Biochemist: A strand glycine, with no side chain to cover its backbone, sits in the site we are examining on a discoidin domain-containing protein from Pedobacter. The binder is a nanobody, and numbering runs sequentially along each chain, without an antibody scheme.

The target, possibly one domain of the protein, is: MALYASPFSANNLAKGAKIKASNIRGKNFSVNNILDNNKETYWATTDNIHTAGLEIDLGTAKTFDIISLQEYIPLGQRIEEFNVEVFENNAWKKVYSGESIGAKSLIMLDKPLTAQKLRLNITKSPVCITLSEFGVYKKSL

The starting nanobody is: QVQLVESGGALVQPGGSLRLSCAASGFTISNSFIRWYRQAPGKEREWVAGMDADGDDTSYEDSVKGRFTISRDDARNTVYLQMNSLKPEDTAVYYCNVFYNRDYWGQGTQVTVSS

Predicted complex (target, then binder):
Amino acid sequence: MALYASPFSANNLAKGAKIKASNIRGKNFSVNNILDNNKETYWATTDNIHTAGLEIDLGTAKTFDIISLQEYIPLGQRIEEFNVEVFENNAWKKVYSGESIGAKSLIMLDKPLTAQKLRLNITKSPVCITLSEFGVYKKSL
Amino acid sequence: QVQLVESGGALVQPGGSLRLSCAASGFTISNSFIRWYRQAPGKEREWVAGMDADGDDTSYEDSVKGRFTISRDDARNTVYLQMNSLKPEDTAVYYCNVFYNRDYWGQGTQVTVSS
């Protein structure tokens, strides 16, 4: 089970990243909650904000091919459209578009990406946004 | 309808000052990342200055640091760029950018620094 259930390092390359959001519900819902490896804490927007962006600075350029996302499911799955961008050649480049995140979305990129800065853009949600975890990883083998 | 309208660009001599404005309508700038970019002839658009959504954290490209100041007036829903000690290399079209779930761009205002 363990050898085949973990095809990548447990090392979240986003650990220690600086994250900023376009909206935060309050002090208990800060963006740091998406990096604490605790599914009971989450970032949330205020009730009237249904679209938002996170800018994530990894500190240095990192190479990754896996992106992991989780919503805070006790409040229900709500994200209906999102995309991920990386900062490359002095511009933001979209590298993934998705329609849902849910309890866990594991995005396997076709090619490894090397970037320092990422954006997670939530572009459609019928209610305010929640996110409990964010990670980027490199395949182990 | 989201709109960003820049103004204040002009011809100015080296060492002079200008204040650019970016008036926003169709959304509230206090929940947005706010940035100024510029594009010189034949060059790629480049970031100049930025302000976080809460307005507490500002940043500047190295060549303008100490000379340019980004600010905003939430009551007027307007962003500013104060540009001092202008140099010929500051000549460019300056663009206001707002990001909260995607990028929104103004049409730009021309700044020309020439003797």

How do they meet?

Structural biologist: All structures and binding effects here are computed predictions, with no experimental measurements behind them. That glycine, target G53, pairs its backbone with Y100 in the binder's CDR3 loop. CDR1 reaches target K20 through N23 and also E55, while CDR2 meets target K20 and S22. Each design is built on and compared with the best so far, which we call the reference.

Biochemist: What does R35N do in CDR1?

Structural biologist: It gives a large predicted loss. Binder R35 forms a salt bridge with target E55, despite the like charge of target R119 nearby. With asparagine, the nanobody cannot be placed reliably, perhaps because a short, neutral side chain cannot replace that bridge.

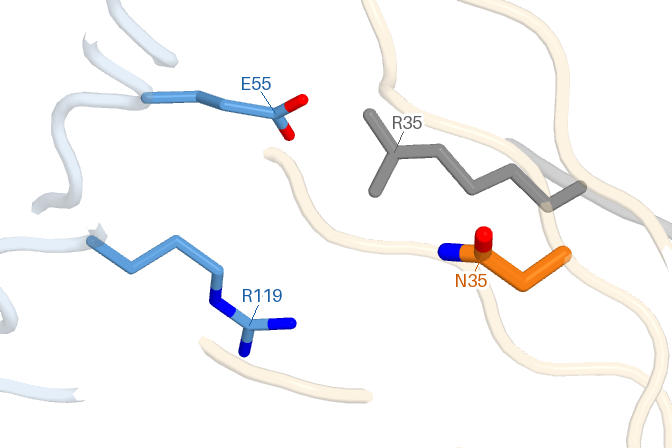
R35N beside target E55 and R119, with the old side chain gray, the new one orange and target residues blue. Each close-up shows one of several predicted models, with close polar atoms joined by dashes; some don't hold up in repeat predictions, and the text doesn't count them.

Biochemist: And Y100F, in CDR3?

Structural biologist: The modelled interface improves, making this the reference. Backbone pairing with target G53 persists, while a hydrogen bond from the binder's backbone to target S22 disappears. These contacts do not explain why removing the hydroxyl helps.

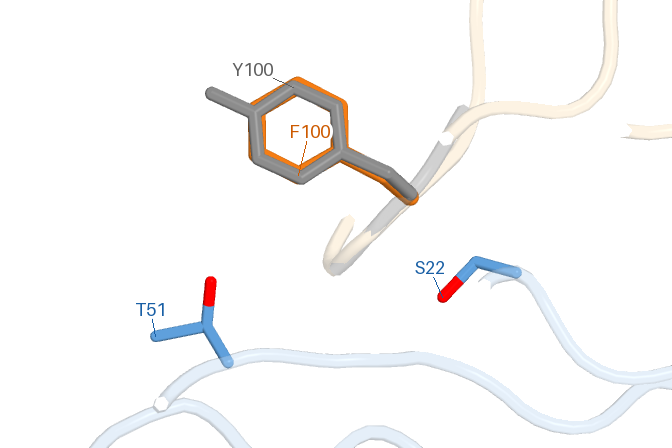
Y100F with target S22 and T51.

Biochemist: How does S32Q fare in CDR1?

Structural biologist: It is far inferior by the score. Either side chain only grazes target S22. Binder N31 loses its hydrogen bond to target N23, while framework W47 gains a backbone bond with target N90, suggesting an unfavorable shift in how the nanobody sits.

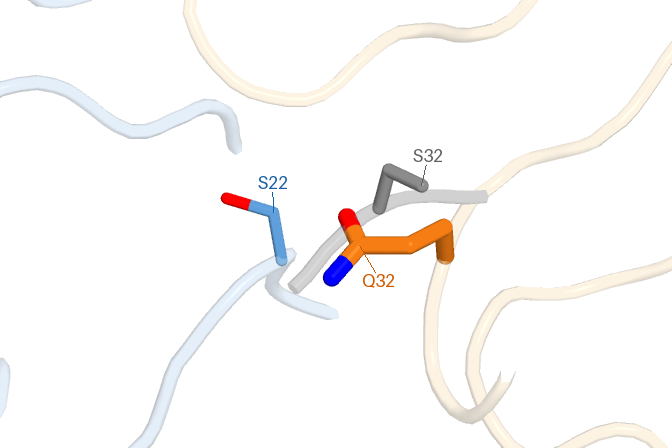
S32Q with target S22.

Biochemist: What about reversing a CDR1 charge with R35E?

Structural biologist: The modelled interface deteriorates sharply, and no dependable pose emerges. An acid replaces the partner of target E55 and would probably repel it. Together with R35N, this points to a need for positive charge here.

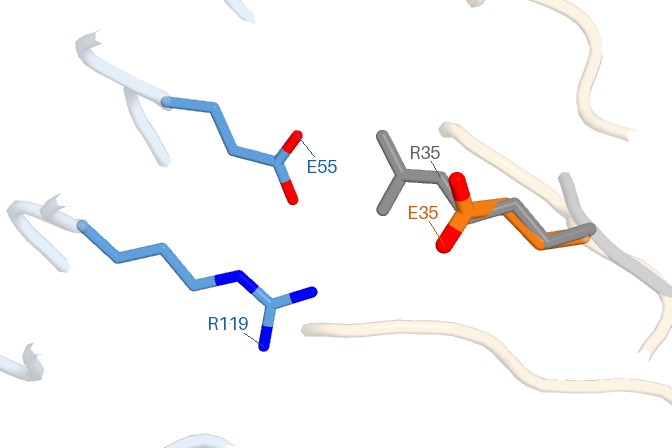
R35E laid onto the earlier design's pose, with target E55 and R119.

Biochemist: What happens with N31L, also in CDR1?

Structural biologist: There is a large predicted loss. Leucine trades the hydrogen bond to target N23 for nonpolar contact with target I49, which apparently cannot make up for the polar interaction.

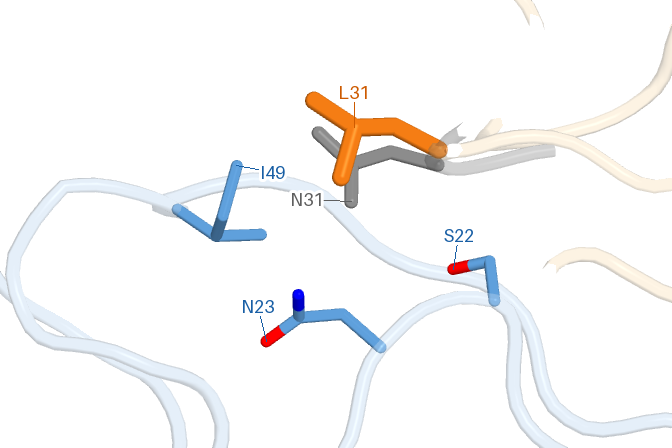
N31L with target S22, N23 and I49.

Biochemist: And A53M, in CDR2?

Structural biologist: That design is far inferior by the score. Alanine rests against target S22, whereas methionine spreads across A21 through I24. It touches more, but its bulk may keep the neighboring loops from settling.

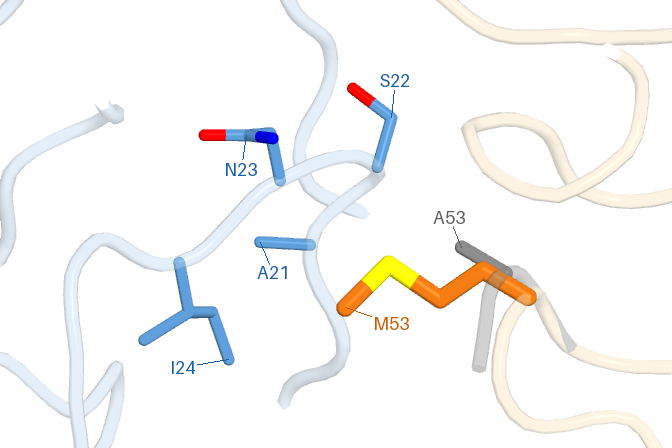
A53M with target A21, S22, N23 and I24.

Biochemist: Suppose S32R in CDR1 comes with F99T in CDR3?

Structural biologist: The predicted loss is large, and the binding arrangement becomes uncertain. In the reference, binder S32 only brushes target S22, but F99 covers target G53, E55, R119 and N121. Losing that ring could matter, though so could the added charge.

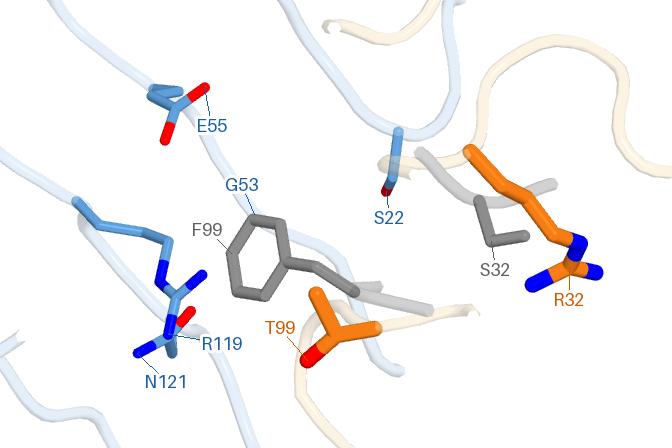
S32R and F99T with target S22, G53, E55, R119 and N121.

Biochemist: What do F99L and F100L do together in CDR3?

Structural biologist: The modelled interface deteriorates greatly, leaving no trustworthy pose. Leucines remain hydrophobic but may lack the flat shape that supports F99's contact with the target strands and F100's backbone pairing with target G53. Neither mutation is isolated here.

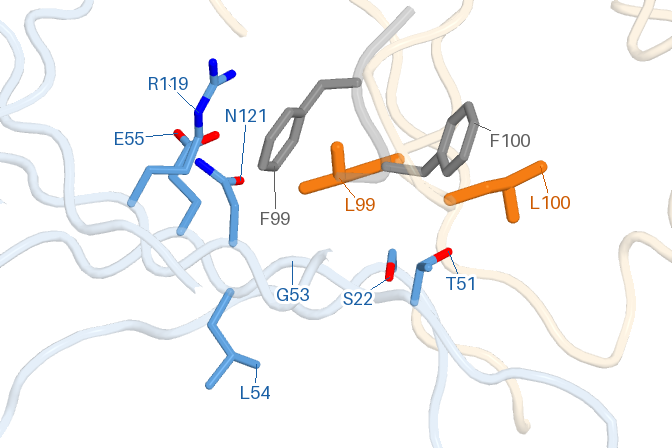
F99L and F100L with target S22, T51, G53, L54, E55, R119 and N121.

Biochemist: How about N31Q in CDR1 with N101T in CDR3?

Structural biologist: This pair is far inferior by the score. Beforehand, binder N31 bonds to target N23 and binder N101 lies against target T51. Afterward, the placement is too uncertain to assign contacts or blame. Staying polar is evidently not enough when length and branching change.

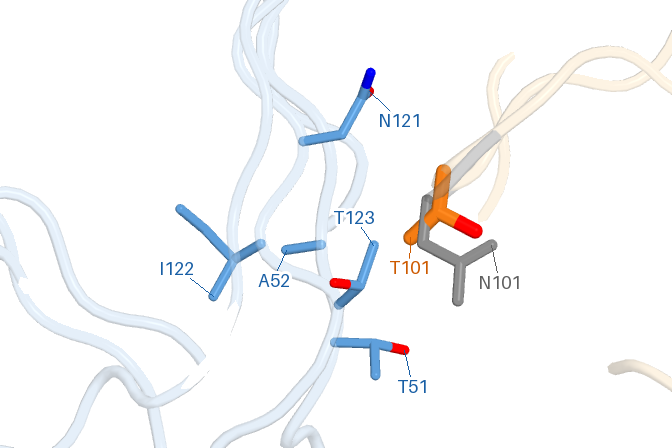
N101T with target T51, A52, N121, I122 and T123.

Biochemist: What follows from D57N in CDR2?

Structural biologist: The score is essentially unchanged, so the reference stays. The salt bridge to target K20 fades to a glancing contact. It seems dispensable, possibly because binder D52 also pairs with that lysine.

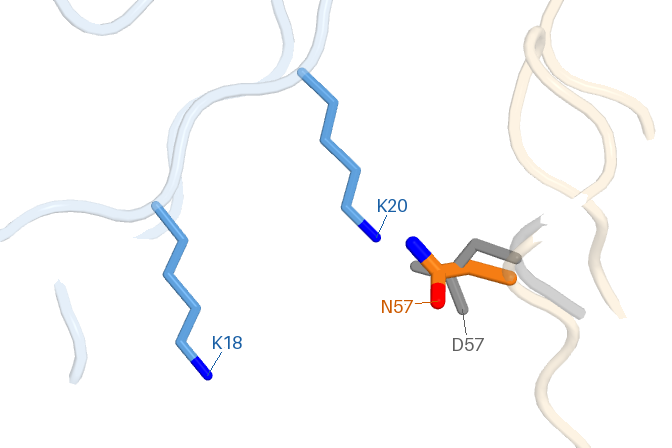
D57N with target K18 and K20.

Biochemist: And S32Q combined with F33L in CDR1?

Structural biologist: That brings a predicted gain, and both mutations join Y100F in the reference. Where serine only skims target S22, Q32 hydrogen-bonds to its backbone and to target N23. L33 keeps the phenylalanine's contacts with target K20, A21 and S22, and adds backbone pairing with S22. Binder N31 exchanges its side-chain bond to target N23 for a backbone one and also bonds to the backbone of target I24. Binder A53 leaves S22, and D57 loses its bridge to K20.

Since S32Q alone fares badly, the smaller leucine may let CDR1 settle where glutamine becomes useful. No design shows F33L alone, however.

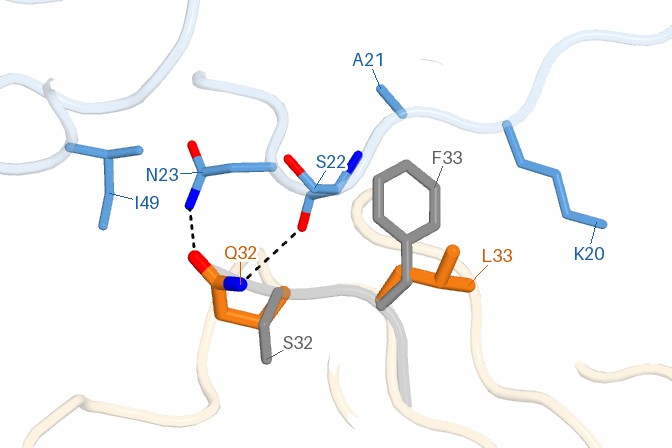
S32Q and F33L, with the old binder laid onto the new pose, beside target K20, A21, S22, N23 and I49.

Biochemist: What does F99Y do in CDR3?

Structural biologist: It is superior by the score and becomes the reference. The ring still lies against target S22, G53, E55 and R119, and now hydrogen-bonds to target N121 and the L54 backbone. The added hydroxyl probably finds polar partners without sacrificing the aromatic fit.

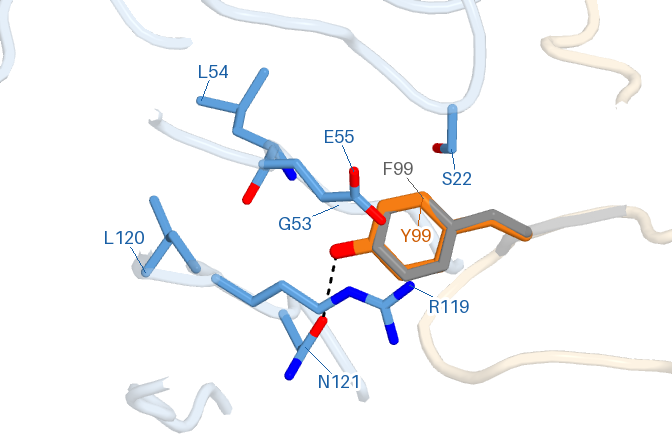
F99Y with target S22, G53, L54, E55, R119, L120 and N121.

Biochemist: How does A53L fare in CDR2?

Structural biologist: The modelled interface deteriorates. Alanine now contacts target N23 and I24, as does leucine, but binder D54 loses touch with I24 and binder Y99 with target E55. As with methionine, extra bulk seems to disturb the surrounding fit.

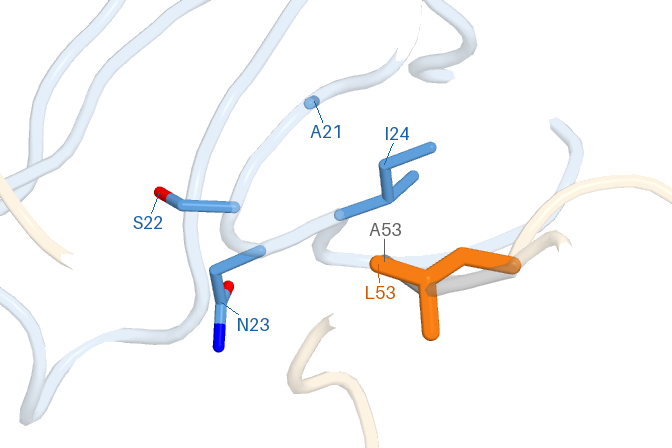
A53L with target A21, S22, N23 and I24.

Biochemist: And F100G in CDR3?

Structural biologist: It gives a predicted loss. Backbone pairing with target G53 survives, but the ring's contact with target I49 goes. Binder Q32 also stops nestling against target N23, although Y99 gains contact with target L54. The ring likely supplies both hydrophobic contact and a restraint that glycine lacks.

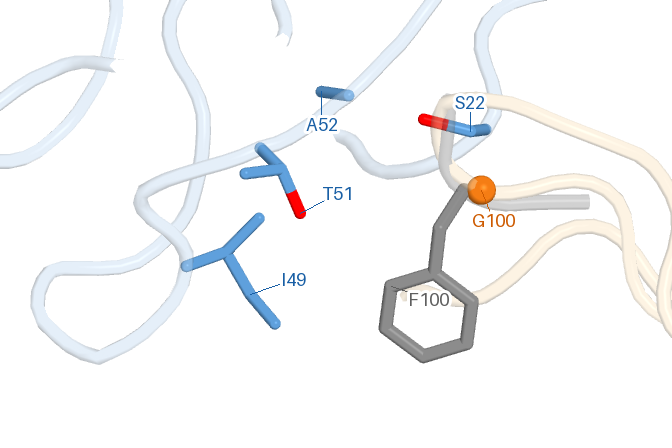
F100G with target S22, I49, T51 and A52.

Biochemist: What about S30N in CDR1?

Structural biologist: The prediction is about level, and the reference stands. Serine makes only marginal contact with target N23, and asparagine finds no lasting partner.

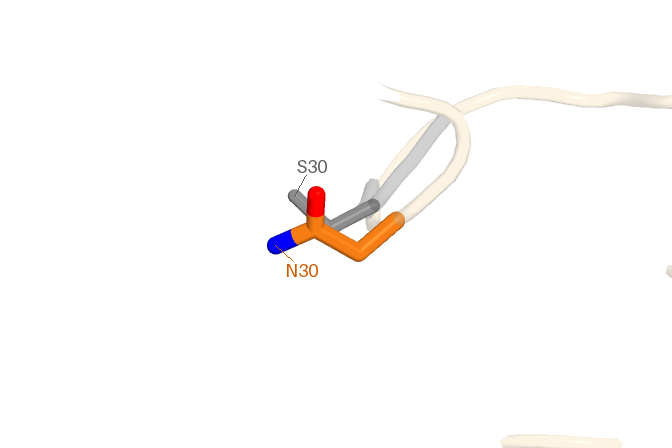
S30N, with no target residue close enough to draw.

Biochemist: And a hydrophobic residue there, S30L?

Structural biologist: The modelled interface holds roughly steady. Leucine gives up the faint N23 contact, and binder D103 comes near the like charge of target E55 without evident cost. The mutation is not kept.

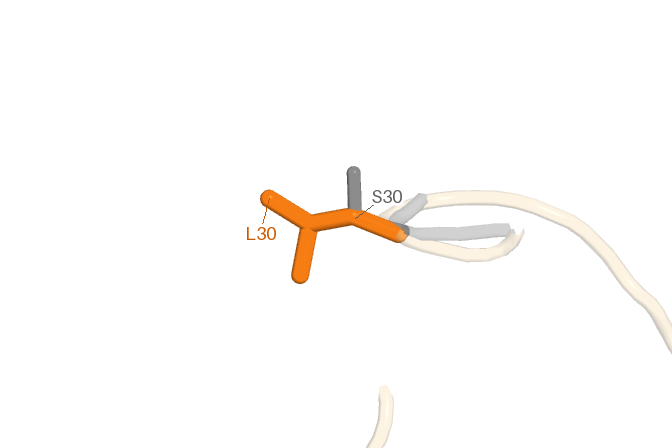
S30L, with no target residue within drawing range.

Biochemist: What of the more flexible S30M?

Structural biologist: There is no appreciable predicted gain or loss, so serine stays. Methionine also makes no consistent target contact, suggesting that this position lies outside the working interface.

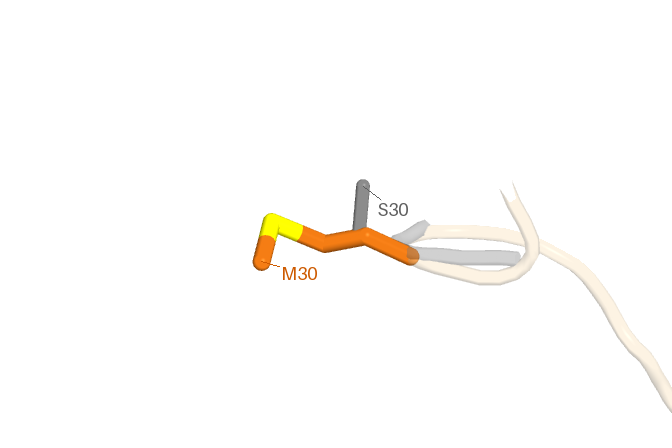
S30M, with no target residue near enough to show.

Biochemist: What happens with L33M in CDR1 plus N101L in CDR3?

Structural biologist: The modelled interface deteriorates greatly. M33 retains backbone pairing with target S22, but its side chain shifts from A21 and S22 to K20. L101 adds target A52 and N121 to the existing T51 and T123 contacts. Meanwhile, binder Q32 loses its close fit against target N23, and Y99 loses its contact with target S22 and its bond to the L54 backbone. Either mutation could be displacing these neighbors.

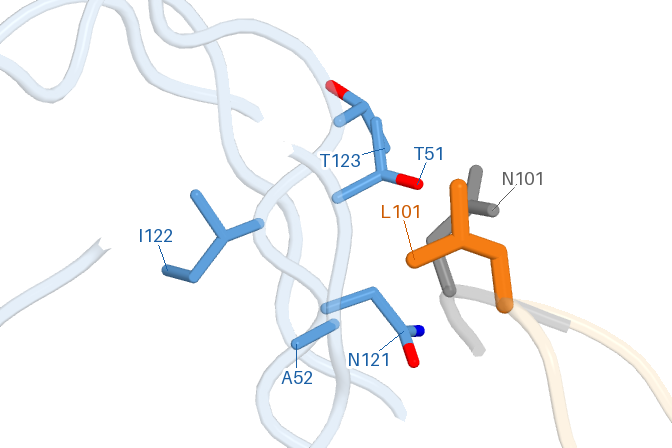
N101L with target T51, A52, N121, I122 and T123.

Biochemist: Which design is best overall?

Structural biologist: The one carrying S32Q, F33L, F99Y and Y100F. It is far superior to the start by the score, and its interface is predicted with confidence.

Its sequence is: QVQLVESGGALVQPGGSLRLSCAASGFTISNQLIRWYRQAPGKEREWVAGMDADGDDTSYEDSVKGRFTISRDDARNTVYLQMNSLKPEDTAVYYCNVYFNRDYWGQGTQVTVSS

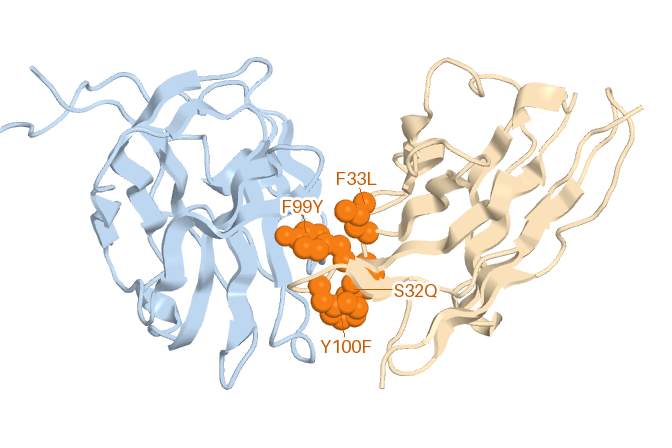
The whole final complex, with the target pale blue, the binder pale orange and side chains that differ from the start as orange spheres.

Biochemist: So what does this target want from a binder?

Structural biologist: The predictions favor backbone pairing with target S22, I24 and G53, supported by side chains that fit around it. In CDR1, that means polar N31, Q32 together with L33, and positive R35 facing target E55. In CDR3, they favor aromatic rings: tyrosine at 99, bonding to target L54 and N121, and phenylalanine at 100, against target I49. CDR2 does best with a small residue at 53. Binder D52 and D103 form salt bridges to target K20 and R119, respectively, though no mutation probes them, and N101 is only changed alongside other mutations.

Position 30 tolerates varied side chains, and the charge at 57 appears optional. The predictions argue against neutralizing or reversing R35, putting leucine at 31, enlarging A53 or stripping the CDR3 rings. A side chain that touches more of this target does not necessarily fit it better.